Client: The target is the bacterial RNA-binding protein KhpA: MPETMTGELVEYLAKVLVDHPEAVSVTEEVHGDRVTVHLTVHEDDYGKVIGKGGRIATSLRTLAKVAAVREDVRVNVEIGH

The starting nanobody, numbered sequentially along its chain, is: QVQLQESGGGLVQPGGSLRLSCAASGFTSSIAYMGWFRQAPGKEREFVAASDWYDGSTNYADSVKGRFTISTDNAKNTVYLQMNSLNSGDTAVYYCAADLYYTTDDDNPEYYDYWGQGTQVTVSS

Folding the sequences together gives this model.
């Protein structure tokens, strides 16, 4: 389970977007004020979280940025391996 | 090996224009911001412009607003700085930088993890 608000947000949105929500995995690396959120999904679902032209992934990163500012942390979102 | 390589610097007359490029390679993590900073002799490095790599939103130092434009070409992993209406105050070494983490402080050089070697811009009178 993610421990940050940003990680929880990414996990929730990914589960809503995919055909295999049970395969959604979010892990977090925290080093001081830096948080890296790693999202993996079922191999058939990456297109659903990336979206046409990367539009969904960009939206996920924008929402993660807002959440990170509220938590006073610096965030990176990695989608995939 | 992560690398940032600037190009496009040179000598230009006041009122002229230059376009700087910065090619990014070797990144295994997502980039959050690409930025341009500059340093004149005897001065501290100062913020010029930054762009969110993904949504394209931009931030500019007041001294360059309306004259400089930052843009990106994500397919080429390249960021550009179009500099118009140059004056002697713009003479400096210009550095490209990458910050991997989102924050409100896209203008703080201490948060940028990777730096190019710089390209000289000289505005001669």
């Amino acid at each position: 389970m993610p421990e940050t608000m940003t990680g929880e947000l990414v996990e929730y949105l990914a589960k809503v977007l995919v055909d295999h929500p049970e395969a959604v995995s979010v892990t977090e690396e925290v080093h001081g004020d830096r948080v890296t959120v790693h999202l993996t999904v079922h191999e058939d679902d990456y297109g659903k979280v990336i979206g046409k032209g990367g539009r969904i992934a960009t939206s996920l990163r924008t929402l993660a940025k807002v959440a990170a500012v509220r938590e006073d942390v610096r965030v990176n979102v990695e989608i995939g391996h | 090996q992560v690398q940032l390589q600037e190009s496009g610097g040179g000598l230009v007359q006041p009122g002229g224009s230059l376009r700087l490029s910065c090619a990014a390679s070797g990144f295994t993590s997502s980039i959050a911001y690409m930025g341009w900073f500059r340093q004149a002799p005897g001065k501290e490095r100062e913020f010029v412009a930054a762009s969110d790599w993904y949504d394209g939103s931009t931030n500019y130092a007041d001294s360059v607003k309306g004259r400089f434009t930052i843009s990106t070409d994500n397919a080429k992993n390249t960021v550009y700085l179009q500099m118009n209406s140059l004056n002697s105050g713009d003479t400096a070494v210009y550095y490209c930088a990458a910050d991997l983490y989102y924050t409100t402080d896209d203008d703080n050089p201490e948060y940028y993890d990777y730096w190019g070697q710089g390209t000289q811009v000289t505005v001669s009178s």

Consultant: Every structure and binding outcome here is computed rather than measured.

Client: What would you expect S29K/D55S to do to the strength of binding, if anything?

Consultant: Probably nothing. In the binder's CDR1, S29 only grazes target E78, whereas K29 forms a salt bridge with target E29 and rests on T36. In CDR2, D55 and D52 both lose their salt bridges to target K65, which gains a hydrogen bond from binder Y33, and S55 merely brushes target T58. The gains and losses may cancel, so the starting sequence remains the working design.

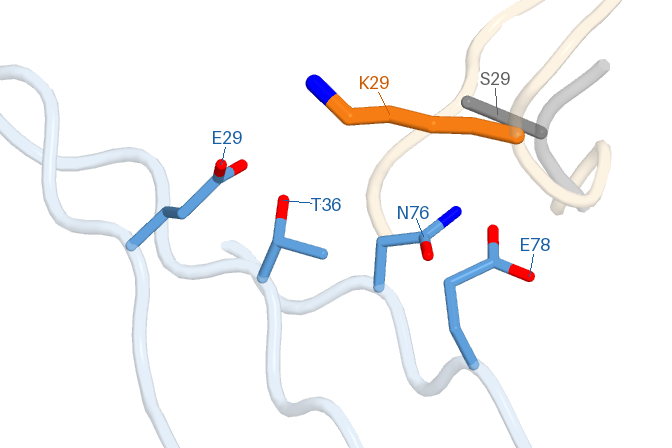
S29K is shown with target E29, T36, N76 and E78, with the old side chain gray, the new one orange and target residues blue. Here and below, any dashes link polar atoms that lie close in one sampled model; the description keeps to bonds found in a majority of the models.

Client: Weaker or stronger in the predictions: the binder with S30L?

Consultant: Weaker. S30, in CDR1, hydrogen-bonds to target R61 and E78, while its backbone bonds to N76 and E78. The variant has no reliable pose, so its contacts are unknown. Leucine lacks a hydroxyl and brings nonpolar bulk among charged groups, which plausibly explains the loss.

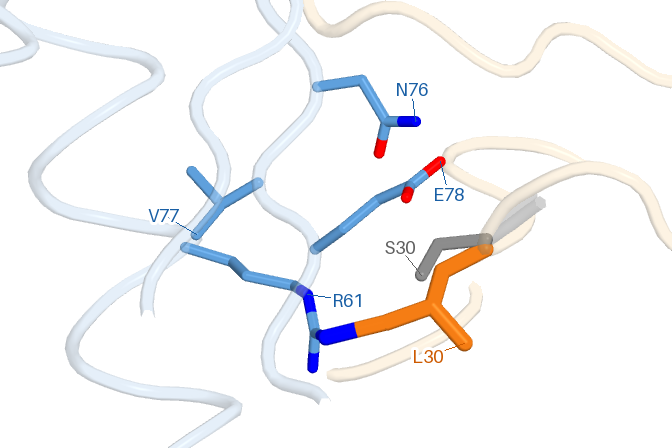
S30L is shown with target R61, N76, V77 and E78.

Client: D52E: keep or toss, binding-wise?

Consultant: Toss; predicted binding worsens. Binder D52 forms a salt bridge with K65 on the target's helix. Glutamate keeps the charge but reaches one carbon farther, and the complex no longer settles into a dependable arrangement. I infer that length matters here as well as charge.

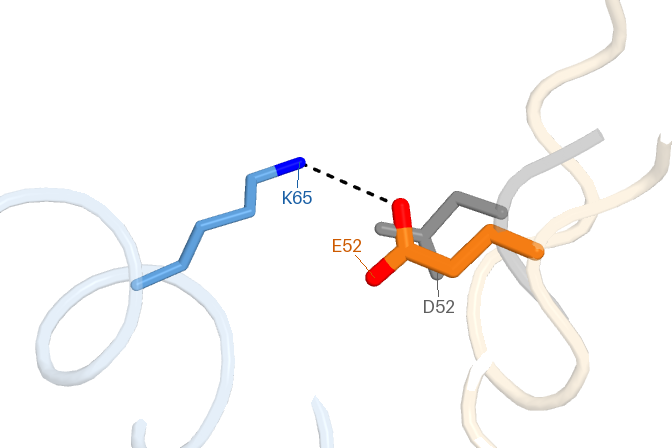
D52E is shown with target K65.

Client: Where does the D55R variant stand relative to the working design in predicted binding?

Consultant: Behind it. Binder D55 is the other acidic partner of target K65. Arginine removes that attraction and brings a positive charge toward a helix already carrying K65 and R61. Repulsion is a reasonable guess, though the variant's placement is too uncertain to show it.

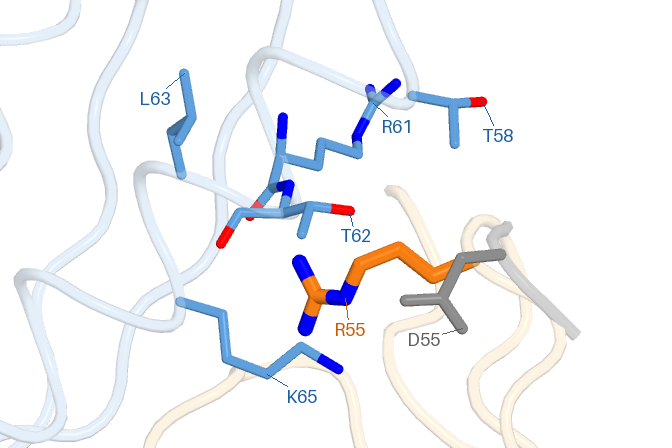
D55R, laid onto the earlier design's pose, is shown with target T58, R61, T62, L63 and K65.

Client: Is the S30I variant predicted to be a stronger binder than the working design?

Consultant: No, weaker, and again without a trustworthy pose. Like leucine, isoleucine cannot reproduce serine's side-chain hydrogen bonds to target R61 and E78. Two differently branched hydrophobic residues both do worse, suggesting that binder position 30 suits something small and polar.

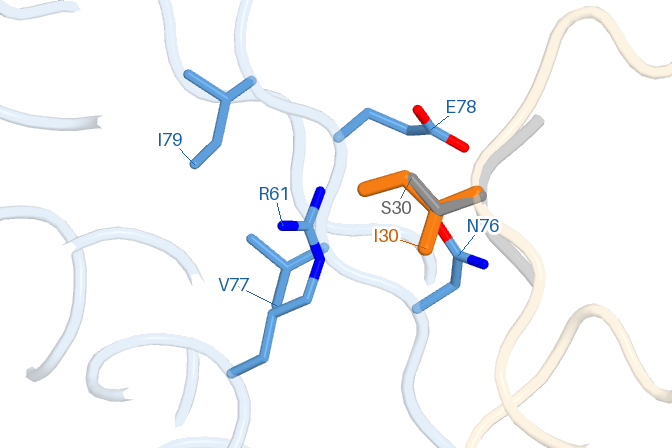
S30I, laid onto the earlier design's pose, is shown with target R61, N76, V77, E78 and I79.

Client: Is modelled binding enhanced by Y102W/T104S?

Consultant: No, diminished. Both replacements are in the binder's CDR3. Y102 lies against target K65 and makes a backbone-to-backbone hydrogen bond with V75 on a target strand, while T104 touches V69. The larger tryptophan might disturb that pairing, or serine might lose packing along with the methyl group. With paired replacements and no clear pose, I cannot separate them.

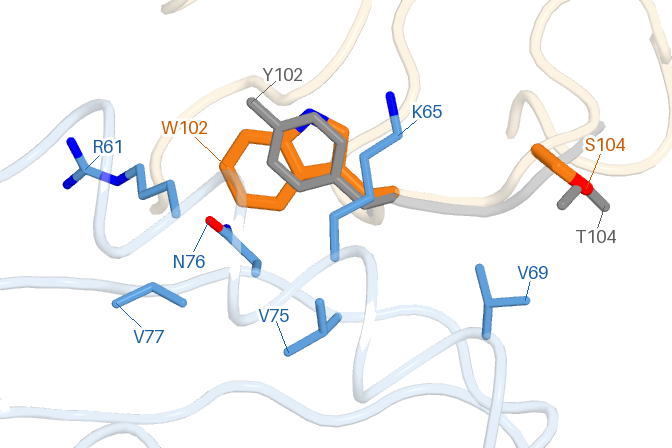
Y102W/T104S is shown with target R61, K65, V69, V75, N76 and V77.

Client: What would you expect Y101D to do to binding?

Consultant: Probably weaken it. Binder Y101, in CDR3, spreads across target R34, V35, R74, V75 and N76 and hydrogen-bonds to T36. Aspartate might seem a good match for the arginines, but the variant finds no convincing position. The likely lesson is that this strand surface needs a broad ring over it, which a short acid cannot supply.

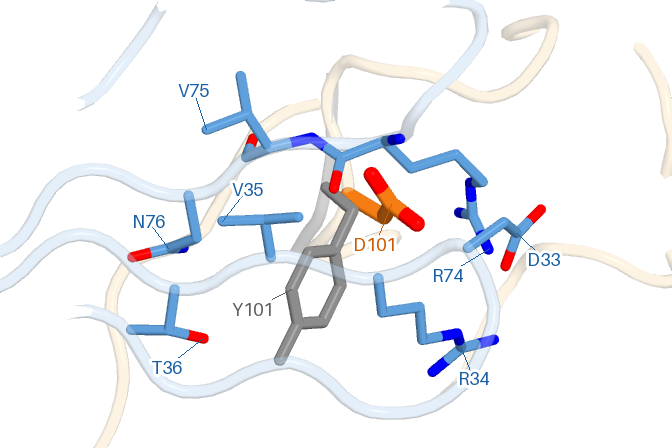
Y101D, laid onto the earlier design's pose, is shown with target D33, R34, V35, T36, R74, V75 and N76.

Client: Weaker or stronger, as modelled: the binder with L100N?

Consultant: Weaker, with an uncertain pose. Binder L100 hydrogen-bonds to target N76 through its backbone, which asparagine could also do, so the contacts do not explain this. Perhaps the leucine side chain helps hold CDR3 in shape.

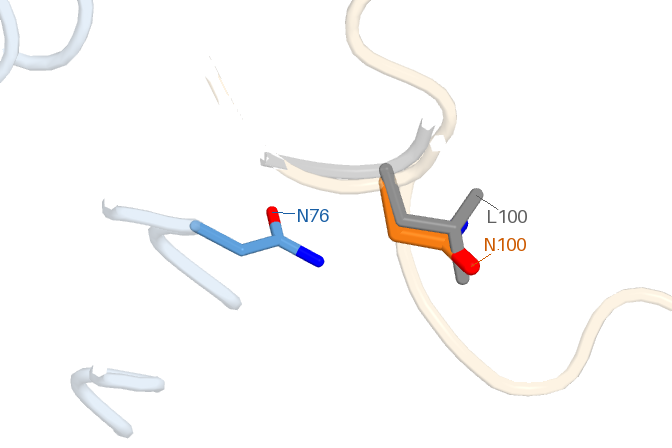
L100N is shown with target N76.

Client: D99Q/Y102N: keep or toss?

Consultant: Toss; computed binding worsens, and no dependable pose emerges. Binder D99, in CDR3, has no consistent target contact in the working design, whereas Y102 lays its ring against target K65. Asparagine offers far less surface for the lysine's hydrocarbon stem. That makes Y102N the likelier cause, though this variant does not isolate it.

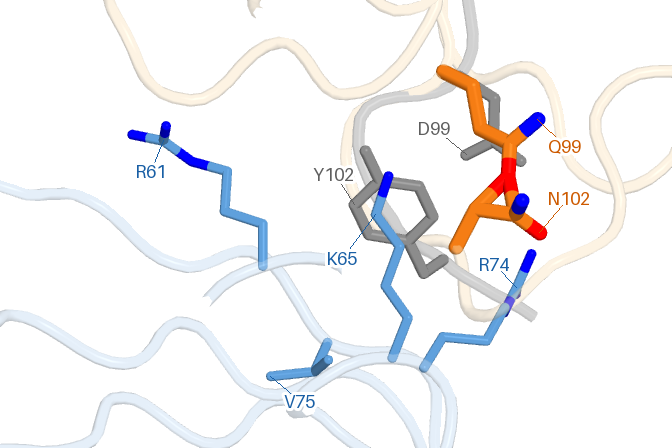
D99Q/Y102N is shown with target R61, K65, R74 and V75.

Client: Where does S29T/Y102V stand against the working design?

Consultant: Behind it in the predictions, with its placement unresolved. Binder S29 hardly reaches target E78, and threonine is a modest change. Valine at 102 is hydrophobic but lacks tyrosine's reach along target K65. Larger, polar and branched substitutes for Y102 have all appeared in poorer variants, which suggests tyrosine fits well, although each came with a second replacement.

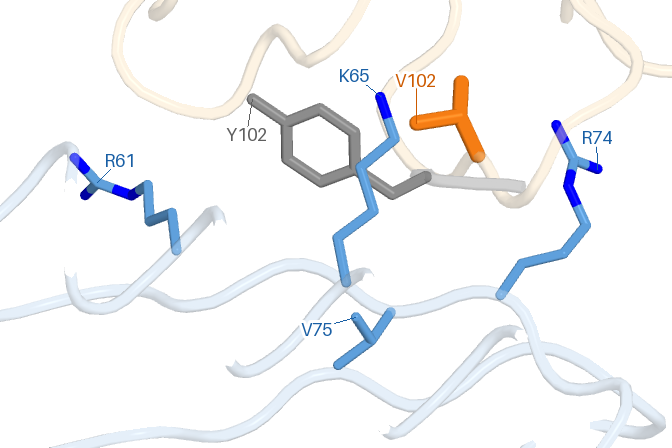
Y102V is shown with target R61, K65, R74 and V75.

Client: Is L100M/T103M expected to bind more strongly than the working design?

Consultant: No, more weakly. In CDR3, L100 makes its backbone bond to target N76, and T103 sits against target R74. Two long, flexible methionines could crowd the interface or loosen the loop. The modelled complex is too uncertain to say which, or to blame either replacement.

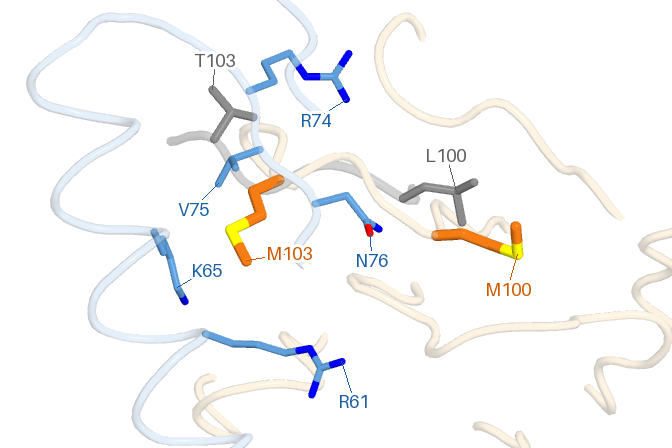
L100M/T103M, laid onto the earlier design's pose, is shown with target R61, K65, R74, V75 and N76.

Client: Is predicted binding enhanced by S29Y?

Consultant: No, diminished. Binder S29 has only a glancing contact with target E78 to lose, yet the tyrosine variant has no well-defined pose. Length alone is an unlikely cause, since lysine was accommodated here alongside D55S. A rigid ring may be harder to fit than a flexible chain.

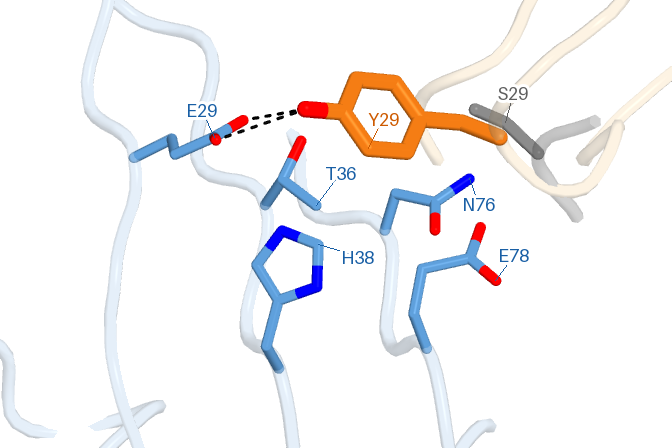
S29Y is shown with target E29, T36, H38, N76 and E78.

Client: What would you expect T103S to do to the strength of binding?

Consultant: Probably strengthen it. Binder position 103 rests against target R74 both before and after, so that contact does not account for the gain. Serine keeps the hydroxyl and drops a methyl group, which may let CDR3 settle more comfortably. T103S enters the working design.

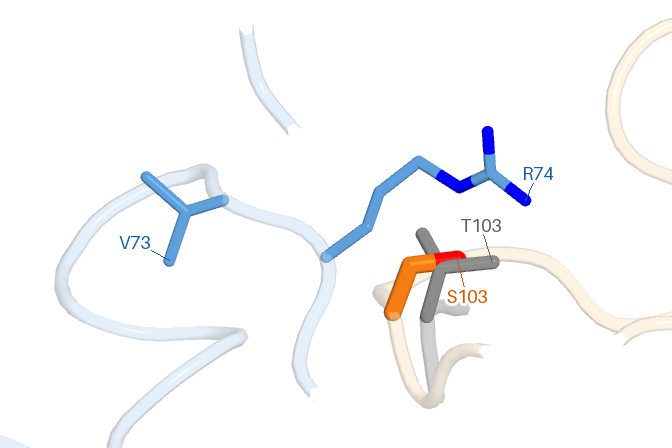
T103S is shown with target V73 and R74.

Client: Weaker or stronger in the predictions: the working design with D99Q/Y101W?

Consultant: Much stronger. With S103 in place, binder D99 forms a salt bridge with target R74, and Q99 trades it for a faint touch. W101 retains tyrosine's packing on target R34, R74, V75 and N76 and a hydrogen bond to T36, and adds one to the backbone of V35. Binder Y102 also gains contact with target A64 and N76, and T104 with D72, while S30 loses its backbone bond to N76.

The larger ring plausibly seats CDR3 better, consistent with aspartate doing poorly at 101. Neither replacement is tested alone, however, so the credit is shared and both carry forward.

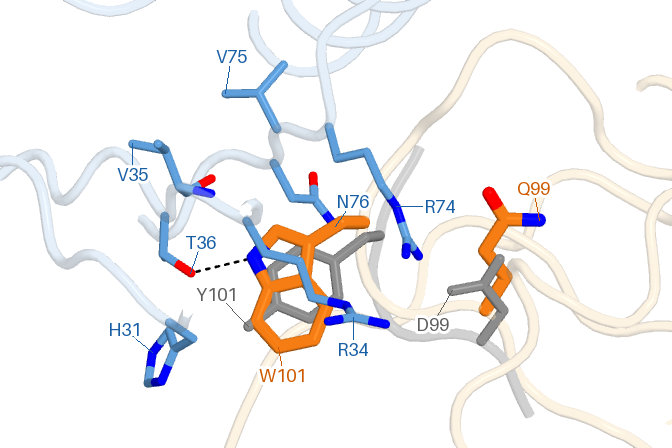
D99Q/Y101W is shown with target H31, R34, V35, T36, R74, V75 and N76.

Client: T104P: keep or toss, binding-wise?

Consultant: Keep; predicted binding improves. Proline sits against D72 in a target loop, as threonine does. Binder W101 gains a backbone hydrogen bond to target R74 and gives up its bond to V35, while S30 loses its bond to R61. That exchange is no obvious gain, but proline restricts the backbone and may hold CDR3 in a suitable shape. P104 joins the working design.

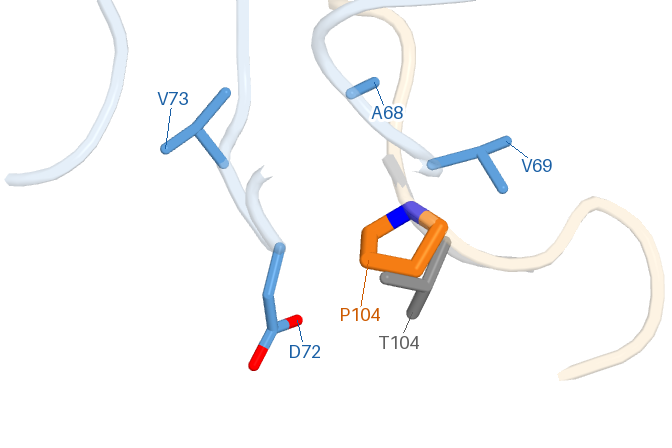
T104P is shown with target A68, V69, D72 and V73.

Client: Where does D107Y stand relative to the working design?

Consultant: About level in predicted binding. Neither aspartate nor tyrosine at this CDR3 position makes lasting contact with the target, which probably explains why so different a side chain matters so little. A hydrogen bond appears between binder S57 and target K65 without an evident benefit. The working design keeps D107.

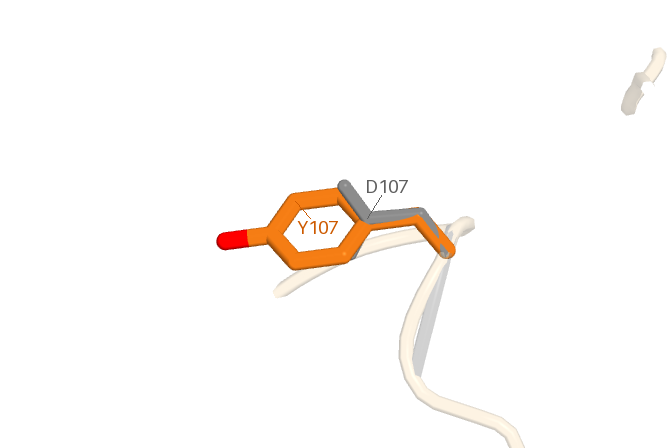
D107Y is shown, with no target residue close enough to be drawn.

Client: Is the D55L variant a stronger binder than the working design?

Consultant: No, it is predicted to be weaker. Leucine lies against target T58 and K65, and binder W101 picks up contact with V35, but the salt bridge from position 55 to K65 is gone. Nonpolar packing apparently does not repay that loss. Serine was tolerated here, but alongside S29K and new contacts that may have compensated. D55 stays.

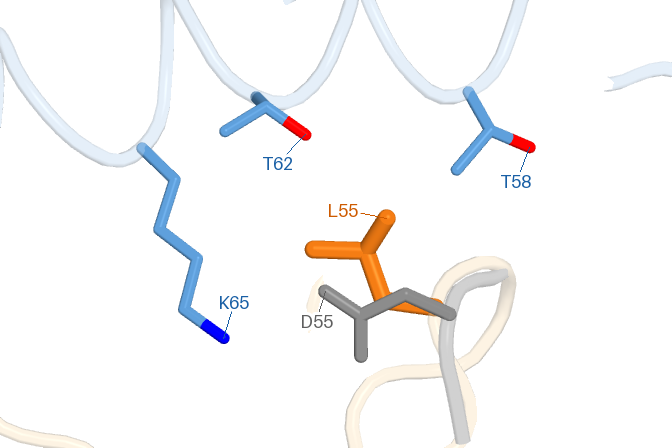
D55L is shown with target T58, T62 and K65.

Client: Which design is best overall?

Consultant: The one with D99Q/Y101W/T103S/T104P, all in CDR3. It is predicted to bind far better than the start, with a confidently modelled interface.

Its sequence is: QVQLQESGGGLVQPGGSLRLSCAASGFTSSIAYMGWFRQAPGKEREFVAASDWYDGSTNYADSVKGRFTISTDNAKNTVYLQMNSLNSGDTAVYYCAAQLWYSPDDDNPEYYDYWGQGTQVTVSS

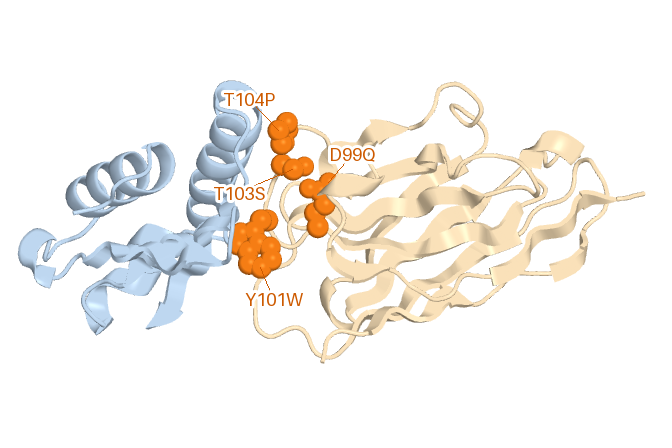
The final complex is shown with the target pale blue, the binder pale orange and the side chains that differ from the start as orange spheres.

Client: What does this target want from a binder?

Consultant: The predictions favor a CDR3 that follows the target's strand from R74 to N76, with backbone hydrogen bonds from binder positions 100 to 102. They favor leucine at 100 and a large aromatic at 101, best as tryptophan together with Q99, covering target H31, R34, R74 and V75 and bonding to T36. Tyrosine at 102 reaches the helix at A64 and K65. A small serine suits 103 beside target R74, and a rigid proline suits 104 beside D72.

Around that core, they favor short acids at binder 52 and 55 for target K65, and a small hydroxyl at 30 for E78. Binder Y54 lies on target R61, Y111 on R74, and D113 pairs with R34 and R74, though those positions are never varied.

They disfavor hydrophobic bulk at binder 30, tyrosine at 29, a longer acid at 52, arginine or leucine at 55, asparagine at 100 and a short acid at 101. On the less direct evidence of paired replacements, they also argue against giving up Y102 or placing methionines at 100 and 103.